Target, the YopX protein from Flavobacteriia (possibly one domain of it): MMIDQKNKYRLRLNSRIIGYAEETEDGLLFKGREPLWWMRGKPNYSQIDKFVGIQDKFHRDIYENDLVNYRLNAASQMRKGIILLDEKEKSFGILDLESKHFTHLFLGEICLFNSEKMEIYSHLFNHPELENKFNKL

Starting nanobody: QVQLVESGGGLVQAGDSLRLSCAASGRTSLILAMGWFRQAPGKERERVASILWGDGSTDYADSVKGRFTISRDNAKRTLYLQMNTLKPEDTAVYYCAAQYLGLLDYWGQGTQVTVSS

In silico complex, binder last:
């Protein structure tokens, strides 16, 4: 049996990823590319991206603000989208960059996408023009 | 939400030892780091020691290195500060703090430590 639905977070300062944190019974387990603020006495991150509960085809965790290549089914053409939170529904989905259609990743606890249909190719925070255009879903 | 309650402060003589405790309650699963801060009268609050939750890394202000030890008891959800070889300049209100996910800090009410010469 796989343990896979843990709350995980990507911590960053704008476009710079500081590290990742995983919620455990005893607190957050941080694994960092950079030291946390406690060495300097103040926070060294200002944004948090939440793990959306699924991995891409290369077994990389998909986070809020990831840019993905995706398809709706095996016969469909690959498309590009942004992983975003629908604030109204409190549910993650994909905002298609071309059609602007938003497709939710889950129906309740049922994932509507398998990992073979998705591949992370970049992050929204590495694309300022897109970020300004789409960060207010 | 996290609540922090300090205890263990008091009046001691220079050279004495004292151990501070900070009991954490609430949703402690989102704590990234904890630490001890202090504020002497008329001075800015300063960091004394901190501990990173995940890998247990610690950091100390230069003024307390070698004398103070920060530690944690997972079972009791309690943070400690062992203060050895206390000096009058260690006199301050000591605060327990937790860095929480979401850029929120939680603070205790403080406990007074007074070191007389």
């Amino acid at each position: 049996m796989m343990i896979d639905q843990k709350n995980k977070y990507r911590l960053r300062l704008n476009s710079r990823i500081i590290g990742y944190a995983e919620e455990t019974e005893d607190g957050l387990l941080f694994k960092g590319r950079e030291p946390l603020w406690w060495m300097r006495g103040k926070p060294n991150y200002s944004q948090i991206d939440k793990f959306v509960g699924i991995q891409d085809k290369f077994h990389r965790d998909i986070y809020e603000n990831d840019l993905v290549n995706y398809r709706l089914n095996a016969a469909s053409q690959m498309r590009k989208g942004i992983i975003l939170l629908d604030e109204k529904e409190k549910s993650f989905g994909i905002l298609d960059l071309e059609s602007k259609h938003f497709t939710h990743l889950f129906l309740g606890e049922i994932c509507l996408f398998n990992s073979e249909k998705m591949e992370i190719y970049s992050h929204l925070f590495n694309h300022p023009e897109l970020e300004n255009k789409f960060n207010k879903l | 939400q996290v609540q922090l309650v300090e205890s263990g402060g008091g009046l001691v003589q220079a050279g004495d030892s004292l151990r501070l405790s900070c009991a954490a309650s609430g949703r402690t699963s989102l704590i990234l780091a904890m630490g001890w801060f202090r504020q002497a009268p008329g001075k800015e609050r300063e960091r004394v020691a901190s501990i990173l939750w995940g890998d247990g890394s610690t950091d100390y202000a230069d003024s307390v290195k070698g004398r103070f030890t920060i530690s944690r008891d997972n079972a009791k959800r309690t943070l400690y500060l062992q203060m050895n070889t206390l000096k009058p300049e260690d006199t301050a209100v000591y605060y327990c703090a937790a860095q929480y996910l979401g850029l929120l800090d939680y603070w205790g009410q403080g406990t007074q430590v007074t070191v007389s010469s």

Numbering is sequential along each chain, not by an antibody scheme. Residues belong to the binder unless marked as the target's.

The site combines target strands bearing Tyr9, Glu23, Leu28 and Phe30 with target loops bearing Asp26, Trp37, Trp38, Lys42 and Tyr45. Initially, the binder's CDR1 loop pairs backbone to backbone with target Leu28, CDR2 lies against target residues 26–28, and CDR3 reaches target Tyr9 and Tyr45. All structures and effects on binding here are computed, not measured.

## Mutant 1

Problem: What does Ser29Thr/Leu32Phe/Gln99Thr/Leu103Asn do to the starting design?

Solution: It is predicted to improve binding and becomes the incumbent, the design on which subsequent mutants are built. Thr29 keeps the hydrogen bond to target Glu23 and adds packing, while Phe32 settles against target Phe30 and Trp37. In CDR3, Thr99 meets target Lys42, Asn103 hydrogen-bonds to the target backbone at Pro43 and Tyr45, and Asp105 gains a salt bridge to target Lys42. Aromatic packing and polar bonding may both contribute.

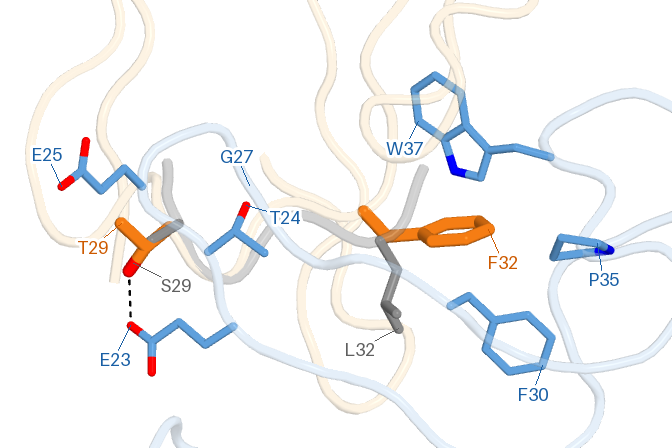
Leu32Phe and Ser29Thr near target Glu23, Phe30 and Trp37, with old side chains gray, new ones orange and target residues blue. Only one of the repeated predictions is pictured each time, with dashes for its possible hydrogen bonds; the discussion ignores those that don't recur across predictions.

## Mutant 2

Problem: How does Leu30Pro/Ala97Leu/Gly102Pro/Asp105Thr compare with the incumbent?

Solution: Predicted binding is far weaker, so the incumbent stays. The binder shifts, Arg27 and Thr29 lose their bonds to target Glu23, and Thr105 cannot form the salt bridge. Position 102 also loses its backbone hydrogen bond to target Tyr45. Rigid prolines may distort both loops.

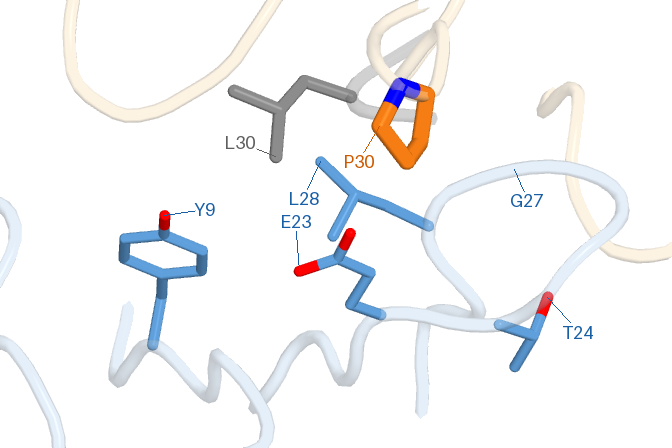
Leu30Pro beside target Tyr9, Glu23 and Gly27.

## Mutant 3

Problem: What follows from Trp53Thr alone, in CDR2?

Solution: Predicted affinity is higher, and Thr53 is carried forward. In this pose either side chain only grazes target Asp26 and Gly27, but Leu30 now reaches target Leu28. Removing a bulky, little-used ring may let CDR1 settle.

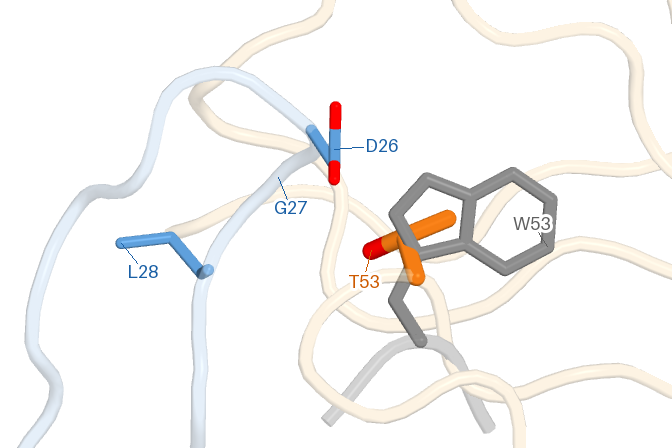
Trp53Thr beside target Asp26, Gly27 and Leu28.

## Mutant 4

Problem: Does Met34Ala/Leu52Tyr/Asp59Glu/Asp105Trp help or hurt?

Solution: It is expected to hurt greatly and is dropped. Tyr52 loses leucine's packing against target Trp37, and Trp105 gives up the charge pairing with target Lys42, both plausible costs. Glu59 moves from target Met39 to target Leu36, and Ala34 makes no lasting contact.

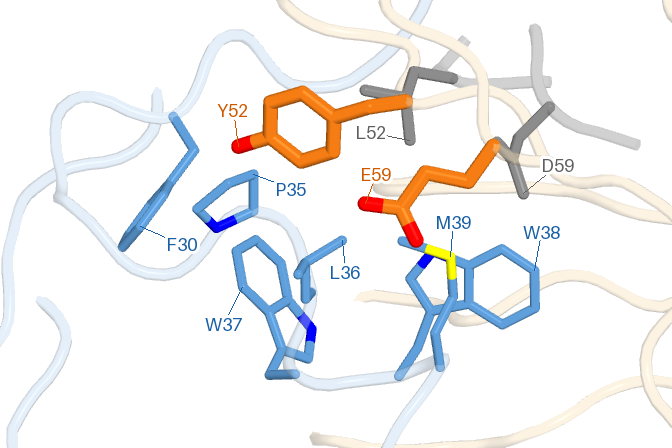
Leu52Tyr and Asp59Glu near target Leu36, Trp37 and Met39.

## Mutant 5

Problem: How does Phe32Gln/Leu52Tyr/Asp55Glu/Asp105Trp fare?

Solution: Predicted affinity is much lower, and the incumbent stands. Polar Gln32 hydrogen-bonds to target Tyr45 but leaves the hydrophobic target residues Ala21, Phe30 and Trp37, probably a poor trade. Tyr52 moves to target Met39, Glu55 finds no partner, and the salt bridge at 105 disappears again.

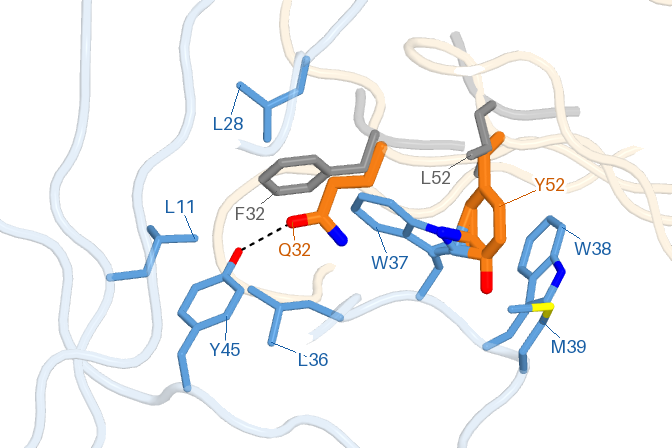
Phe32Gln and Leu52Tyr near target Leu28, Trp37, Met39 and Tyr45.

## Mutant 6

Problem: What is the effect of Leu30Met/Thr53Ile?

Solution: The pair is predicted to impair binding severely and is discarded. Met30 lacks leucine's contact with target Leu28. Ile53 rests on target Gly27, while framework Asn74 loses its hydrogen bond to target Asp26. Either substitution could be responsible.

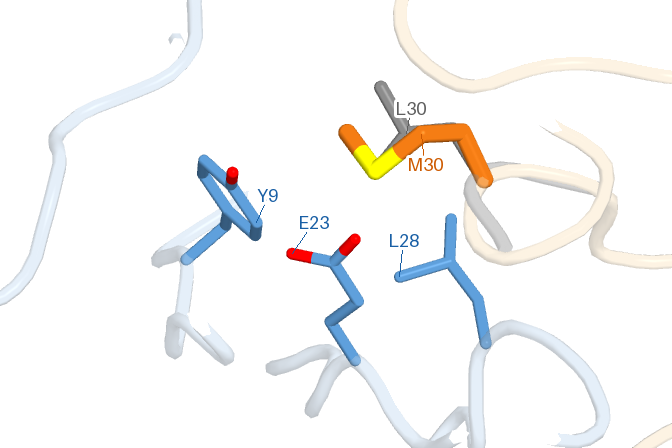
Leu30Met beside target Tyr9, Glu23 and Leu28.

## Mutant 7

Problem: What happens with Thr29Val/Leu30Phe in CDR1?

Solution: By the model it is far less likely to bind, so the incumbent remains. No reliable placement emerges, leaving the new contacts unknown. Valine lacks the hydroxyl suited to target Glu23, and phenylalanine may crowd the space by target Tyr9.

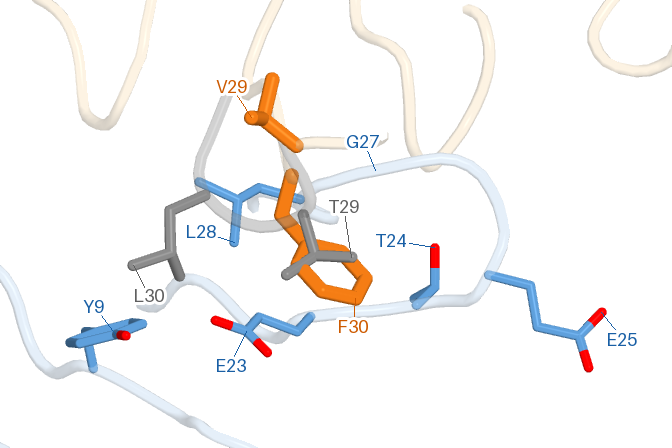
Leu30Phe and Thr29Val with target Tyr9, Glu23 and Leu28.

## Mutant 8

Problem: Does Ile31Met alone make a difference?

Solution: Predicted binding is essentially unchanged, and Ile31 stays. Both residues hold target Leu28 through a backbone hydrogen bond, which probably explains why this side-chain swap matters little.

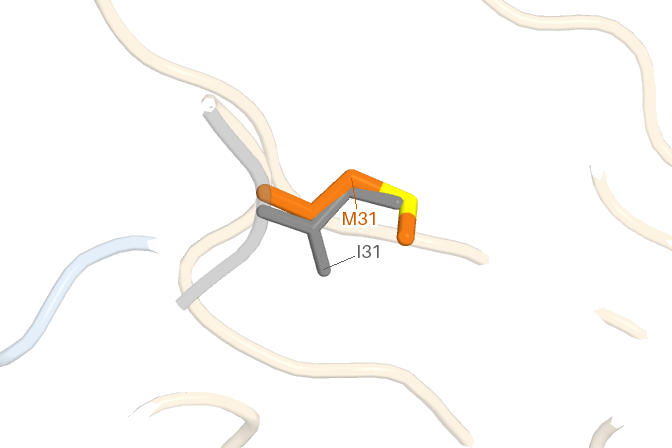
Ile31Met, with no target residue near enough to draw.

## Mutant 9

Problem: What does Ala33Val/Gly102Asp do?

Solution: Predicted binding is stronger, making this the incumbent. Where alanine only brushed target Trp38, Val33 packs against target Trp37 and Trp38, plausibly filling a hydrophobic gap. Asp102 makes little contact, but Leu101 gains a backbone hydrogen bond to target Tyr45 as positions 102 and 103 lose theirs. Thr99 adds a hydrogen bond to target Trp38. The credit cannot be divided between the substitutions.

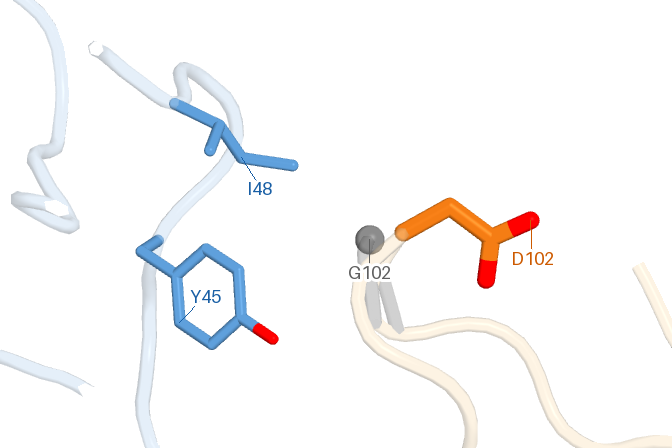
Gly102Asp near target Tyr45 and Ile48.

## Mutant 10

Problem: How does Thr29Leu/Val33Thr compare?

Solution: Predicted affinity is lower, and neither substitution is kept. Leu29 cannot hydrogen-bond to target Glu23, and Arg27 loses its salt bridge there too. Thr33 retains both tryptophan contacts, so position 29 is the likelier cause.

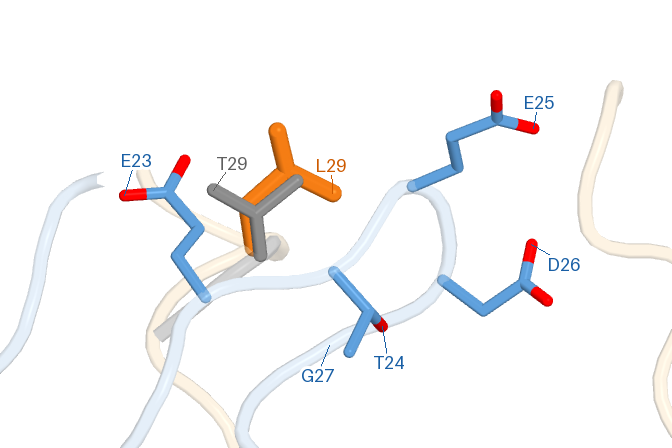
Thr29Leu beside target Glu23, Glu25 and Asp26.

## Mutant 11

Problem: What comes of Thr28His/Leu30Met/Val33Trp/Asn103Tyr?

Solution: It is expected to hurt badly and is set aside. His28 gains a hydrogen bond to the backbone of target Glu25, but Met30 loses target Leu28, Trp33 loses target Trp37, and Tyr103 keeps only part of asparagine's hydrogen bonding. The large rings may fit poorly.

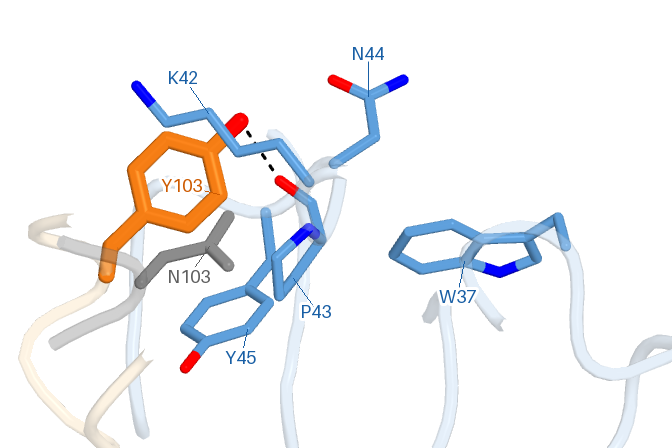
Asn103Tyr beside target Lys42, Pro43 and Tyr45.

## Mutant 12

Problem: Does Phe32Tyr/Thr53Ser help or hurt?

Solution: It is predicted to impair binding, so the incumbent holds. Tyr32 exchanges target Ala21 for target Pro43, perhaps because its hydroxyl displaces the ring. Ser53 lies against target Gly27, and Leu30 loses target Leu28, so the cause is uncertain.

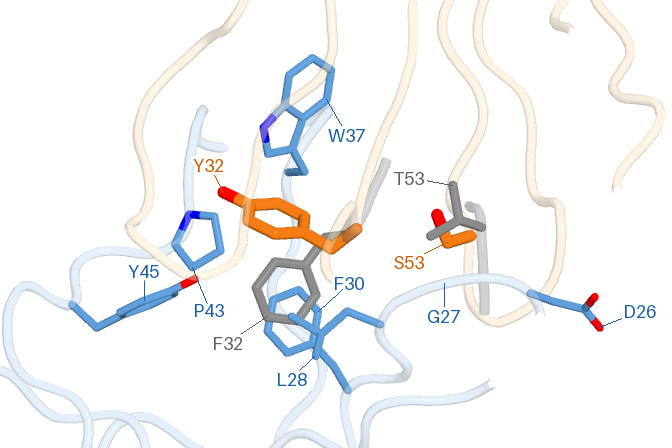
Phe32Tyr and Thr53Ser near target Gly27, Phe30, Trp37 and Pro43.

## Mutant 13

Problem: What is the effect of Thr29Val/Asp105Gln?

Solution: Predicted binding is much weaker, and the pair is dropped. Val29 keeps only the backbone pairing with target Leu28, while neutral Gln105 loses aspartate's bonds to target Trp38 and Lys42. Removing two polar anchors together probably explains the fall.

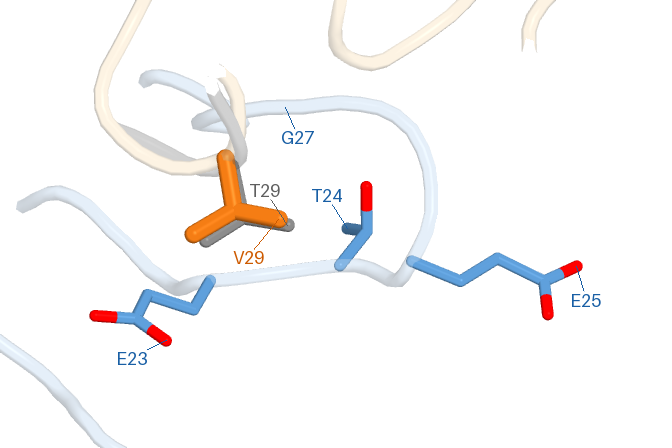
Thr29Val beside target Glu23 and Glu25.

## Mutant 14

Problem: What if Phe32Leu alone restores the starting residue?

Solution: By the model it is less likely to bind, so Phe32 stays. Leucine still touches target Leu28 and Phe30 and adds target Pro43, but misses target Ala21 and Trp37. Phe37, Ala97 and Thr99 also lose contacts with target Trp38. The broader ring seems to fill this hydrophobic patch better.

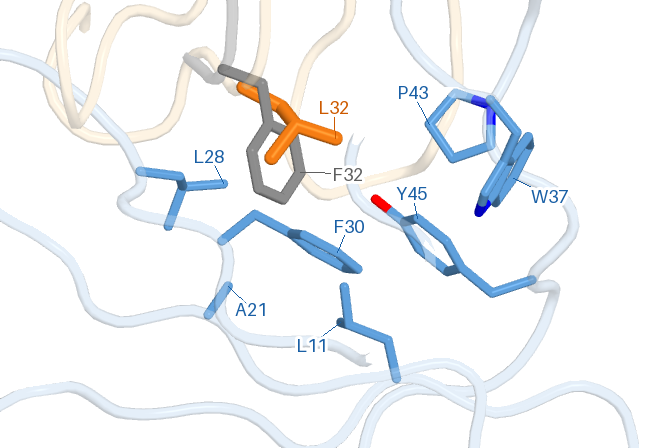
Phe32Leu among target Ala21, Leu28, Phe30 and Trp37.

## Mutant 15

Problem: How does Ile31His/Thr53Asn/Tyr100Lys/Leu101Phe fare?

Solution: Predicted affinity is far lower, and the incumbent remains. The model cannot place this binder with confidence, so no new contacts explain the result. Of the replaced residues, only Leu101 packs closely, against target Tyr9, Leu28 and Ile48, where phenylalanine might not fit.

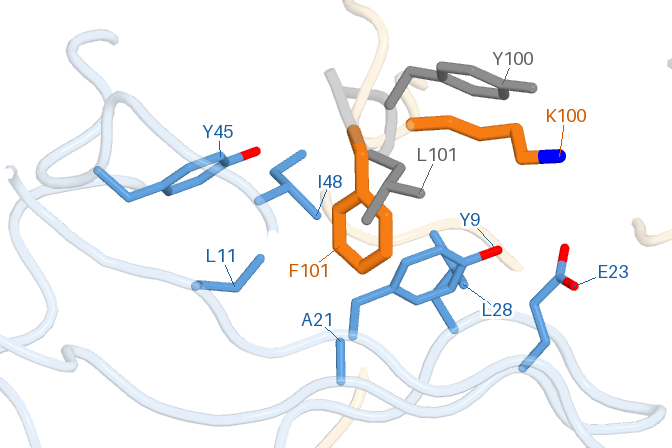
Leu101Phe and Tyr100Lys with target Tyr9, Leu28, Tyr45 and Ile48.

## Mutant 16

Problem: What does a positive charge, introduced by Thr53Lys, do?

Solution: Predicted affinity is about the same, and Thr53 is retained. Lys53 leans on target Asp26 without forming a salt bridge, while Arg72 loses its hydrogen bond to that residue's backbone. Gains and losses may cancel.

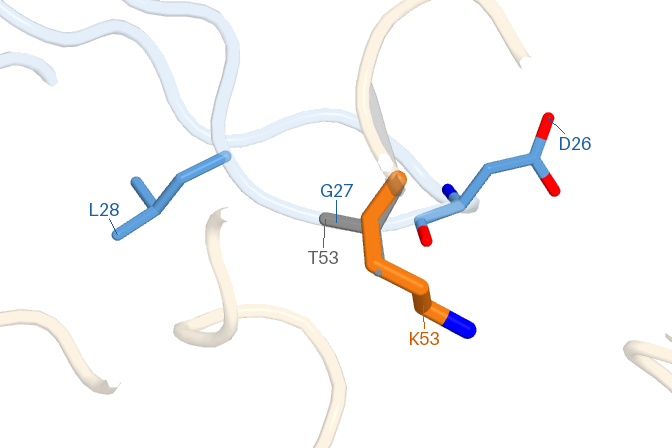
Thr53Lys beside target Asp26, Gly27 and Leu28.

## Mutant 17

Problem: What happens with Thr29Ser/Phe32Leu/Val33Ile/Asn103Leu?

Solution: Predicted binding is weaker, and the incumbent stands. Ser29 preserves the hydrogen bond to target Glu23, but Leu32 and Ile33 both miss target Trp37, and Leu103 has no amide to bond with the target backbone. The loss is consistent with Phe32Leu alone, though the others may contribute.

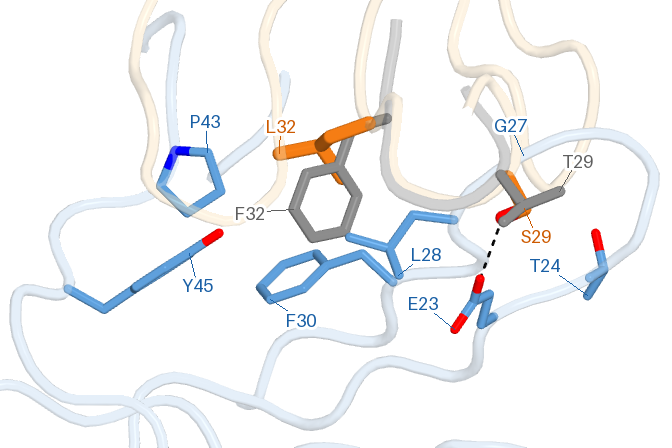
Phe32Leu and Thr29Ser near target Glu23, Leu28, Phe30 and Pro43.

## What this target wants

The best design is mutant 9, carrying Ser29Thr/Leu32Phe/Ala33Val/Trp53Thr/Gln99Thr/Gly102Asp/Leu103Asn. Its predicted binding is far stronger than the starting design's, and its interface is confidently modelled.

Its sequence: QVQLVESGGGLVQAGDSLRLSCAASGRTTLIFVMGWFRQAPGKERERVASILTGDGSTDYADSVKGRFTISRDNAKRTLYLQMNTLKPEDTAVYYCAATYLDNLDYWGQGTQVTVSS

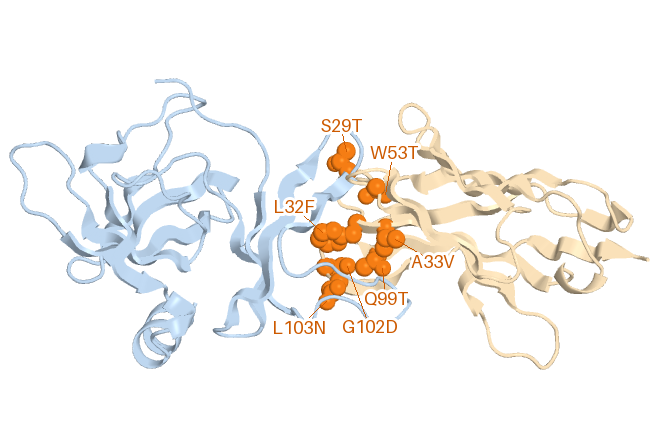
The final complex, with the target pale blue, the binder pale orange and side chains that differ from the start as orange spheres.

The predictions favor a CDR1 that pairs its backbone with target Leu28 and offers Arg27 and a small hydroxyl side chain at 29 to target Glu23. They favor fitted hydrophobic packing nearby: Leu30 and Leu101 by target Tyr9, Phe32 against target Phe30 and Trp37, and Val33 against target Trp37 and Trp38. In CDR3, they favor an amide at 103 for the target's loop backbone and an acid at 105 for target Lys42.

Single substitutions support phenylalanine over leucine at 32 and threonine over tryptophan at 53, with Met31 and Lys53 tolerated. The other preferences are inferred from contacts and combined substitutions. With that caution, the predictions argue against nonpolar residues at 29, replacing Leu30 or Asp105, tyrosine at 52, prolines at 30 and 102, and large rings at 33, 101 and 103.